# Fitting a helical minibinder to ribonuclease H

The target was a bacterial ribonuclease H, an enzyme that cuts the RNA strand of RNA–DNA hybrids. The binding site combined an acidic pocket, a glycine-rich loop with its adjoining helix, and a flank of aromatic residues and lysines.

Target sequence: MAELFAYTDGACSGNPGPGGWGAILIARDGEAVVKERELKGGEANTTNNRMEMLAAINALEALARSSKLTIVTDSAYVKDGITKWIHGWKAKGWKKKGGEIKNLDLWKRLDEAQARHDVKWEWVKGHAGHPENERADELARAGMAPYKP

The 76-residue starting minibinder: QEYEMNPEEARIFRENYPRMLNFFIERAGGRSASDVSGGELRRAKALARQAFDRAFRKQRRYERDEAQEMADAAAQ

Structure prediction before any mutation:
Amino acid sequence: MAELFAYTDGACSGNPGPGGWGAILIARDGEAVVKERELKGGEANTTNNRMEMLAAINALEALARSSKLTIVTDSAYVKDGITKWIHGWKAKGWKKKGGEIKNLDLWKRLDEAQARHDVKWEWVKGHAGHPENERADELARAGMAPYKP
Amino acid sequence: QEYEMNPEEARIFRENYPRMLNFFIERAGGRSASDVSGGELRRAKALARQAFDRAFRKQRRYERDEAQEMADAAAQ
Repeated sequence: MAELFAYTDGACSGNPGPGGWGAILIARDGEAVVKERELKGGEANTTNNRMEMLAAINALEALARSSKLTIVTDSAYVKDGITKWIHGWKAKGWKKKGGEIKNLDLWKRLDEAQARHDVKWEWVKGHAGHPENERADELARAGMAPYKP
Repeated sequence: QEYEMNPEEARIFRENYPRMLNFFIERAGGRSASDVSGGELRRAKALARQAFDRAFRKQRRYERDEAQEMADAAAQ
């Protein structure tokens, strides 16, 4: 049975500023790549964290049916949010005592998207030297390009 | 001016450079360095080095900013 991976990356020219996100869905049967799908997008006034989140969200939402997949991200923000913080936020009705949860719109969207699938999160410290991660970075930069002055 | 790698980055570069160079050679249409022109090979080498430099710069900026962004998200 084919294994599904999503390699994700976000980029932002400022923080806030023009940004882009990229994701590559790769289905493998053993070593063989069976199918690939490239995704990208961007926004004129956004943040690094929002672009990292959108890469993962769009990868998950692109899947028409419930799937088992590994999502690769270099974002500690995404990793910590989805593995730690989100549990407390949901238990408290998406509220925190110190004010509004930053990026709540995307946290809700990410939570809903991942709930439709069997997701394994892989956090990597840096992507240097891996073609799939370079491709995701290229997509993020391409997604950002139309929004740069 | 060329990006100056620290020792850990230099190790990662040495371990992974052949794979990244081959990735860009394949994009130029070759299966190996001997399958592309000298100009194409020089371009593939430049693209591979640029990919490492971008990745290393991103990681350094991320590590610098990580504590603040996590504190902002977790502040309660």

Structures and binding effects were all assessed by computer modelling, and none was measured. Each variant was built from, and compared with, the best design so far, called the reference.

## The binder's second helix and its surroundings

The first variant combined F52A and E66D. Binder F52 had rested on target A128 and G129, and binder E66 on target A76. Predicted recognition of the target was far poorer than in the reference, with no reliable bound structure. Removing the ring may have left the loop unsupported, but this pair could not separate the two effects.

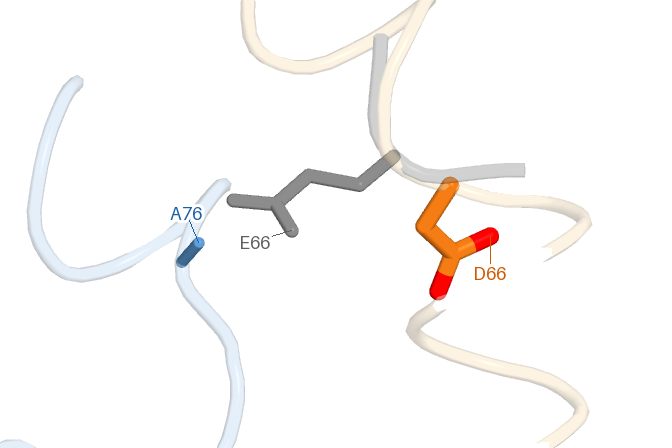
E66D beside target A76, overlaid on the reference pose, with the old side chain gray, the new one orange and target residues blue. Dashes in these pictures mark polar contacts in a single prediction; the text goes by what most predictions agree on, which may be fewer bonds.

Next came K58E and D72L. Binder K58 had formed salt bridges with target D9, E52 and D74 and a hydrogen bond to the G10 backbone, while binder D72 paired with target K102. Computed affinity turned out much lower, and the complex could not be modelled with confidence. A carboxylate facing an acidic pocket would probably be repelled, though D72L may have contributed.

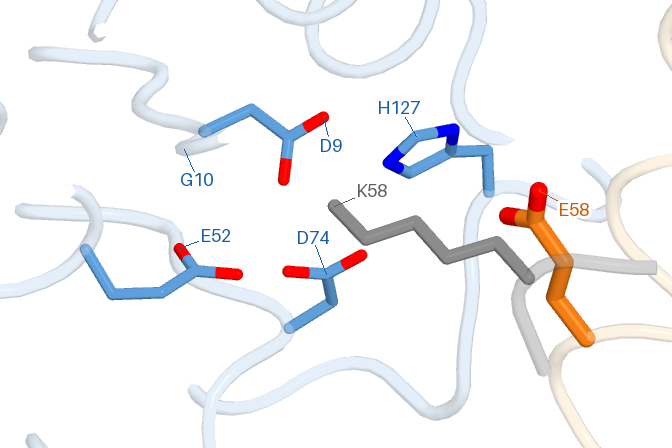
K58E among target D9, G10, E52 and D74.

Q59Y and E69K replaced a glutamine that touched target K125 and hydrogen-bonded to the G126 backbone, and a glutamate that hydrogen-bonded to target N49. In the model, they seemed to diminish affinity. Y59 kept only the K125 contact, and K69 merely grazed target Y77. The missing hydrogen bonds, along with lost salt bridges to target K125 and K102, could explain the decline.

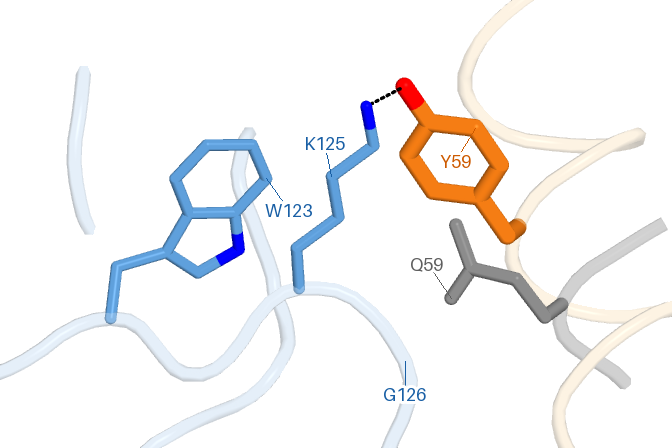
Q59Y near target W123, K125 and G126.

E69H changed the same partner of target N49, alongside Q76E at a binder residue lying against target K96. Predicted recognition was about equal to that of the reference, which was retained. H69 settled on target Y77 and E76 on target K97, so new packing may have offset what was lost.

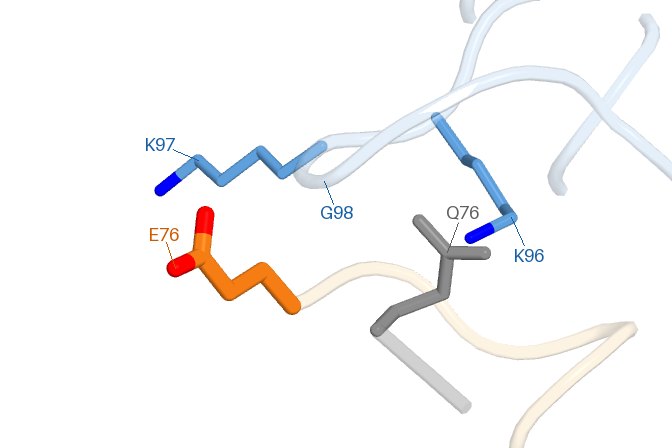
Q76E beside target K96, K97 and G98.

I12E altered a first-helix residue that only brushed target A128, and D72K reversed the charge paired with target K102. Modelled affinity came out lower. E12 made little contact, while K72 sat near K102, where like-charge repulsion was a plausible cost.

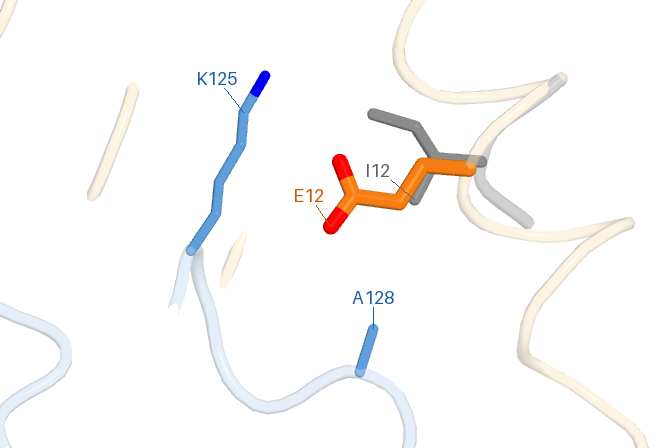
I12E near target K125 and A128, with the old binder overlaid on the new pose.

Y62R and D72N replaced a tyrosine lying on target S75 and, again, the aspartate paired with target K102. The pair was predicted to enhance affinity and became the reference. R62 formed salt bridges with target D9, E52 and D74, as binder K58 traded E52 and D74 for target D137. With N72 barely reaching target K96, extra positive charge in the pocket was the likelier, though untested, explanation.

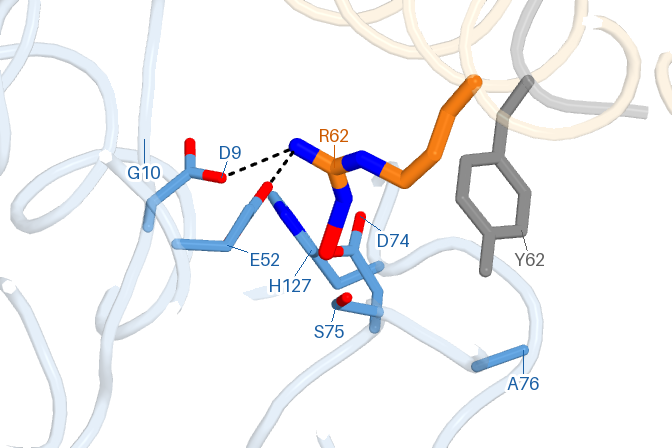
Y62R with target D9, E52, D74 and S75.

## The target's last helix and the loop before it

R27I and R54K changed two binder arginines: R27 had paired with target E138, and R54 with target E134 and D137 while lying against R141. Predicted recognition was far poorer, and no dependable binding mode emerged. Isoleucine cannot form a salt bridge, and lysine may span two carboxylates less well than arginine's broad tip.

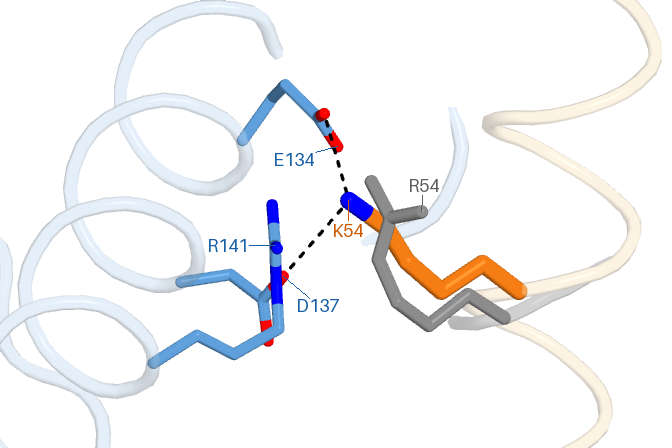
R54K facing target E134, D137 and R141.

F52L and R54L put leucines in place of the ring on target A128 and G129 and the arginine bridging target E134 and D137. Computed affinity fell sharply, leaving the binder's placement uncertain. Leucine offers neither a flat face nor a charge, and either loss could have mattered.

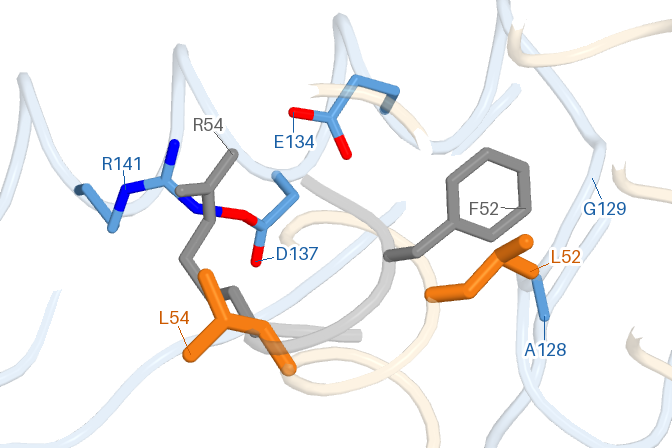
F52L and R54L near target A128, G129, E134, D137 and R141.

A51R, made alone, enlarged a residue that scarcely touched target E134. It seemed to diminish predicted affinity greatly, with no credible complex. Despite the acids nearby, there was probably too little room for arginine.

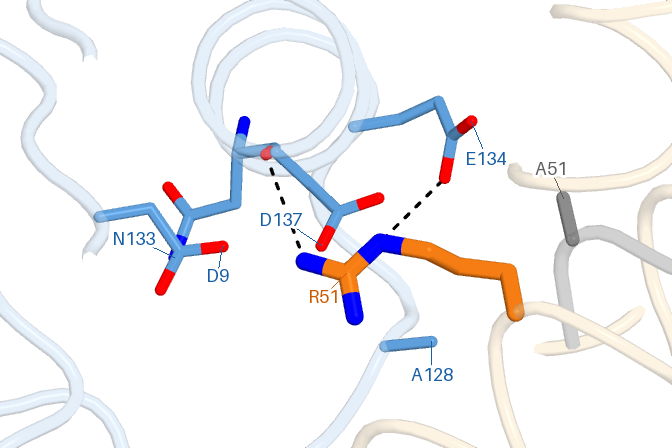
A51R surrounded by target D9, A128, N133, E134 and D137.

The next variant carried R27K, at the salt bridge to target E138, and A73L, at a contact with target W85. Modelled recognition was poorer than in the reference. K27 preserved the bridge, but L73 found no stable partner and binder R62 lost target D9. Leucine may have fitted badly beside W85, though neither replacement was tested alone.

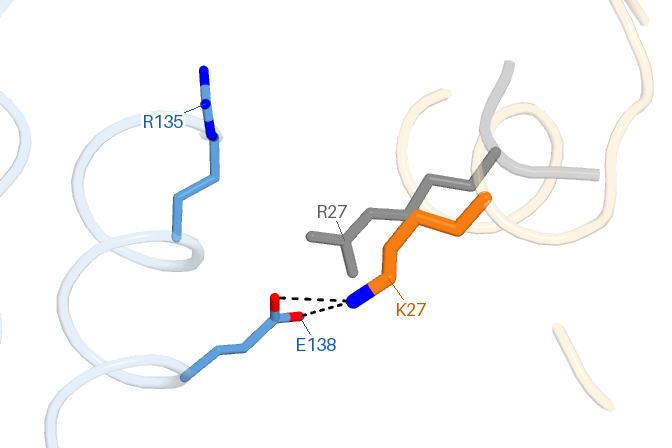
R27K beside target R135 and E138.

## The acidic pocket and the glycine-rich loop

K58M replaced the lysine that now bound target D9, D137 and the G10 backbone. Predicted affinity turned out much lower, without a trustworthy pose. Methionine is similarly long but uncharged, so this single replacement suggested that the pocket needed lysine's charged, hydrogen-bonding tip.

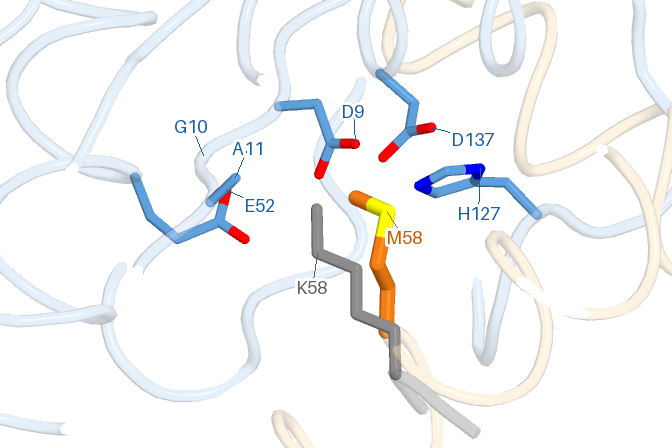
K58M near target D9, G10 and D137, overlaid on the reference pose.

N16F and R19Y brought aromatic rings to the first helix. Binder N16 had touched target G129, while R19 hydrogen-bonded to the G129 backbone and H130 and lay on P131. The pair greatly diminished computed affinity, and no clear docking arrangement remained. The rings may have crowded the loop while displacing its hydrogen bonds.

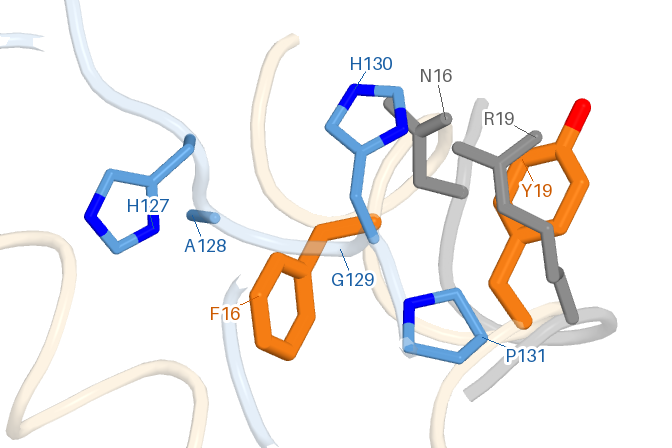
N16F and R19Y by target G129, H130 and P131, overlaid on the reference pose.

F52L and K58M were then combined, changing the contacts with target A128 and G129 and with the pocket. Predicted recognition was far poorer, again without a convincing complex. Since K58M had done as much alone, this revealed little about F52L.

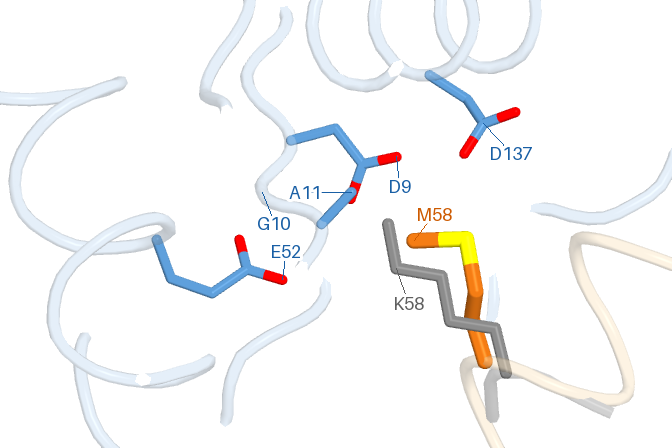
K58M with target D9, G10, E52 and D137, overlaid on the reference pose.

E66D returned on its own, shortening a glutamate that now hydrogen-bonded to target S75 and the A76 backbone. Modelled affinity was higher, and this variant became the reference. D66 hydrogen-bonded to target N49, binder E69 engaged target Y77 and K102, and binder K58 swapped target D137 for E52. The shorter side chain apparently suited this polar rim. That pointed to F52A as the first variant's problem, although the background had since changed.

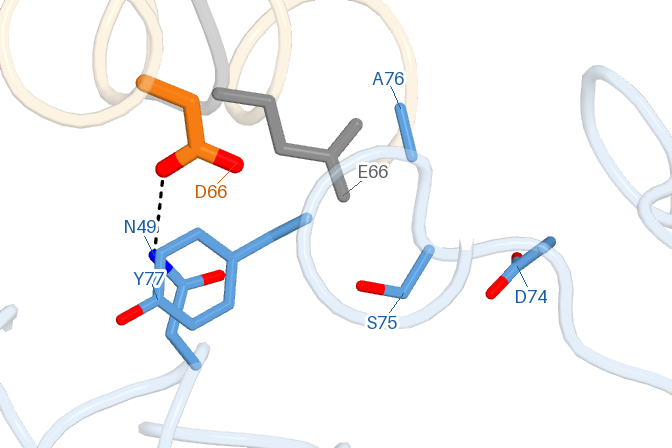
E66D among target N49, S75, A76 and Y77.

R19Y and M20L altered the arginine bonded to target G129 and H130 and a methionine spread across target G129, H130, P131 and E134. Together they seemed to diminish predicted affinity severely. Both new residues only skimmed the target, suggesting that this surface favored long, flexible side chains.

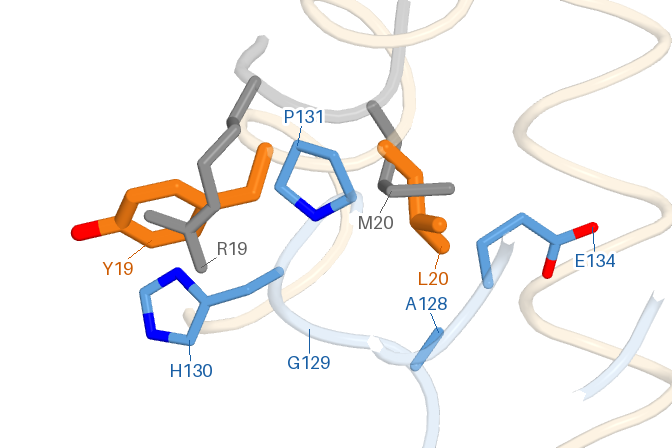
R19Y and M20L along target A128, G129, H130, P131 and E134.

## The pocket's rim and the surfaces on either side

R62N and A73N replaced the arginine then paired with target E52 and D74 and the alanine on target W85. Predicted recognition improved, making this the reference. N62 hydrogen-bonded to target N48, N73 touched both target W85 and W89, and binder K58 regained target D74. Arginine at 62 was evidently dispensable, perhaps because K58 could serve the same acids, but the credit could not be assigned to either replacement.

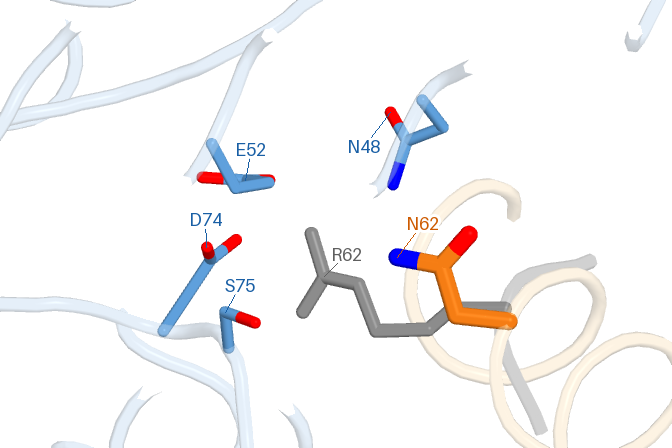
R62N near target N48, E52, D74 and S75.

F23E and Q59N changed a ring covering target P131, E134 and R135 and the glutamine at target K125 and G126. Computed affinity dropped steeply. E23 touched only P131, while N59 kept the G126 hydrogen bond but lost K125. Trading broad packing for a negative charge near target E134 was a likely cause, possibly compounded by the shorter N59.

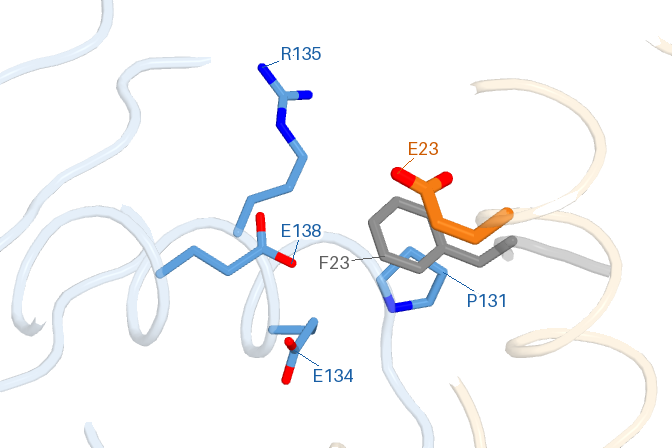
F23E against target P131, E134, R135 and E138.

M20I and N73A replaced the methionine spanning target G129 to E134 and the asparagine against target W85 and W89. They were predicted to diminish affinity. I20 lost target H130 and P131, and A73 lost W89, so reduced coverage at either spot might have been responsible.

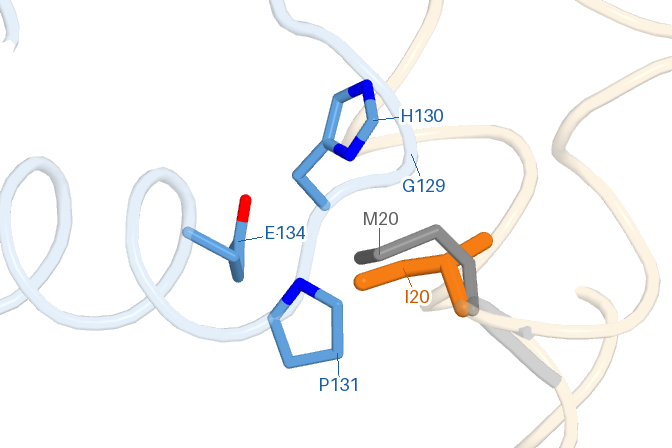
M20I beside target G129, H130, P131 and E134.

D66I replaced the aspartate hydrogen-bonded to target N49. Modelled recognition was poorer than in the reference. I66 lay on target A76, and hydrogen bonds from binder residues to target N48, Y77 and G126 disappeared, although binder E69 picked up N49. A nonpolar side chain here probably unsettled the surrounding polar network.

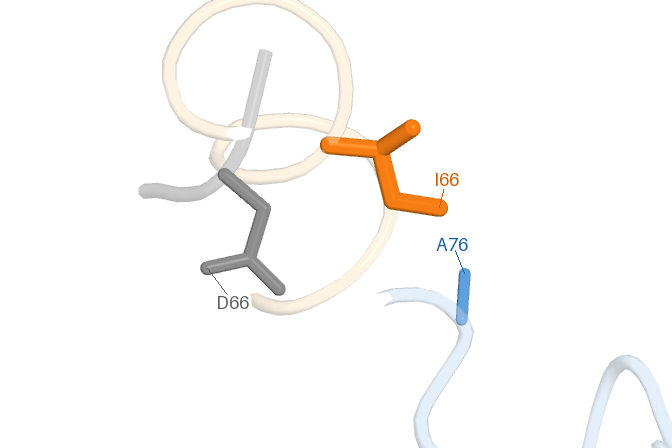
D66I by target A76, with the old binder overlaid on the new pose.

## What this target wants

The best design carried Y62N, E66D, D72N and A73N. Its interface was modelled with confidence, and its predicted binding was far better than that of the start.

Final sequence: QEYEMNPEEARIFRENYPRMLNFFIERAGGRSASDVSGGELRRAKALARQAFDRAFRKQRRNERDDAQEMANNAAQ

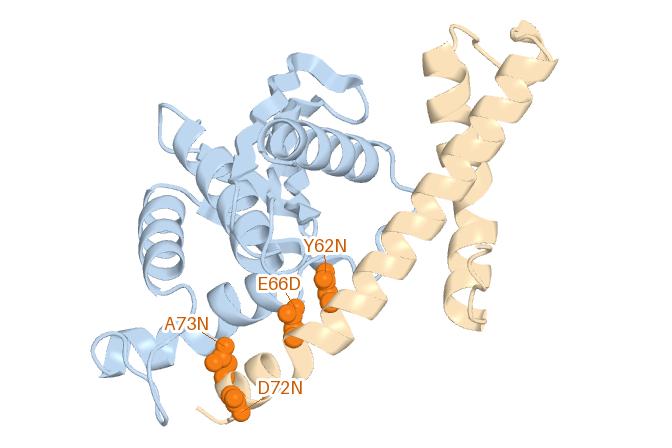
The final complex, with the target pale blue, the binder pale orange and side chains that differ from the start as orange spheres.

The predictions favored a lysine at binder position 58 for the target's acidic pocket, a small residue at 51, and aspartate at 66 for target N49. Single replacements supported each of these choices.

Paired replacements gave less certain guidance. They favored binder R54 and R27 opposite the acids of the target's last helix, with F52, R19, M20 and F23 covering the stretch from target A128 to R135. Binder Q59 suited the target's G126 backbone, while asparagines at binder positions 62 and 73 suited target N48 and the W85–W89 patch.

The predictions argued against removing the charge at binder position 58, adding bulk at 51 or making 66 hydrophobic. More tentatively, they also disfavored thinning the packing over the target's loop or placing a positive charge beside target K102.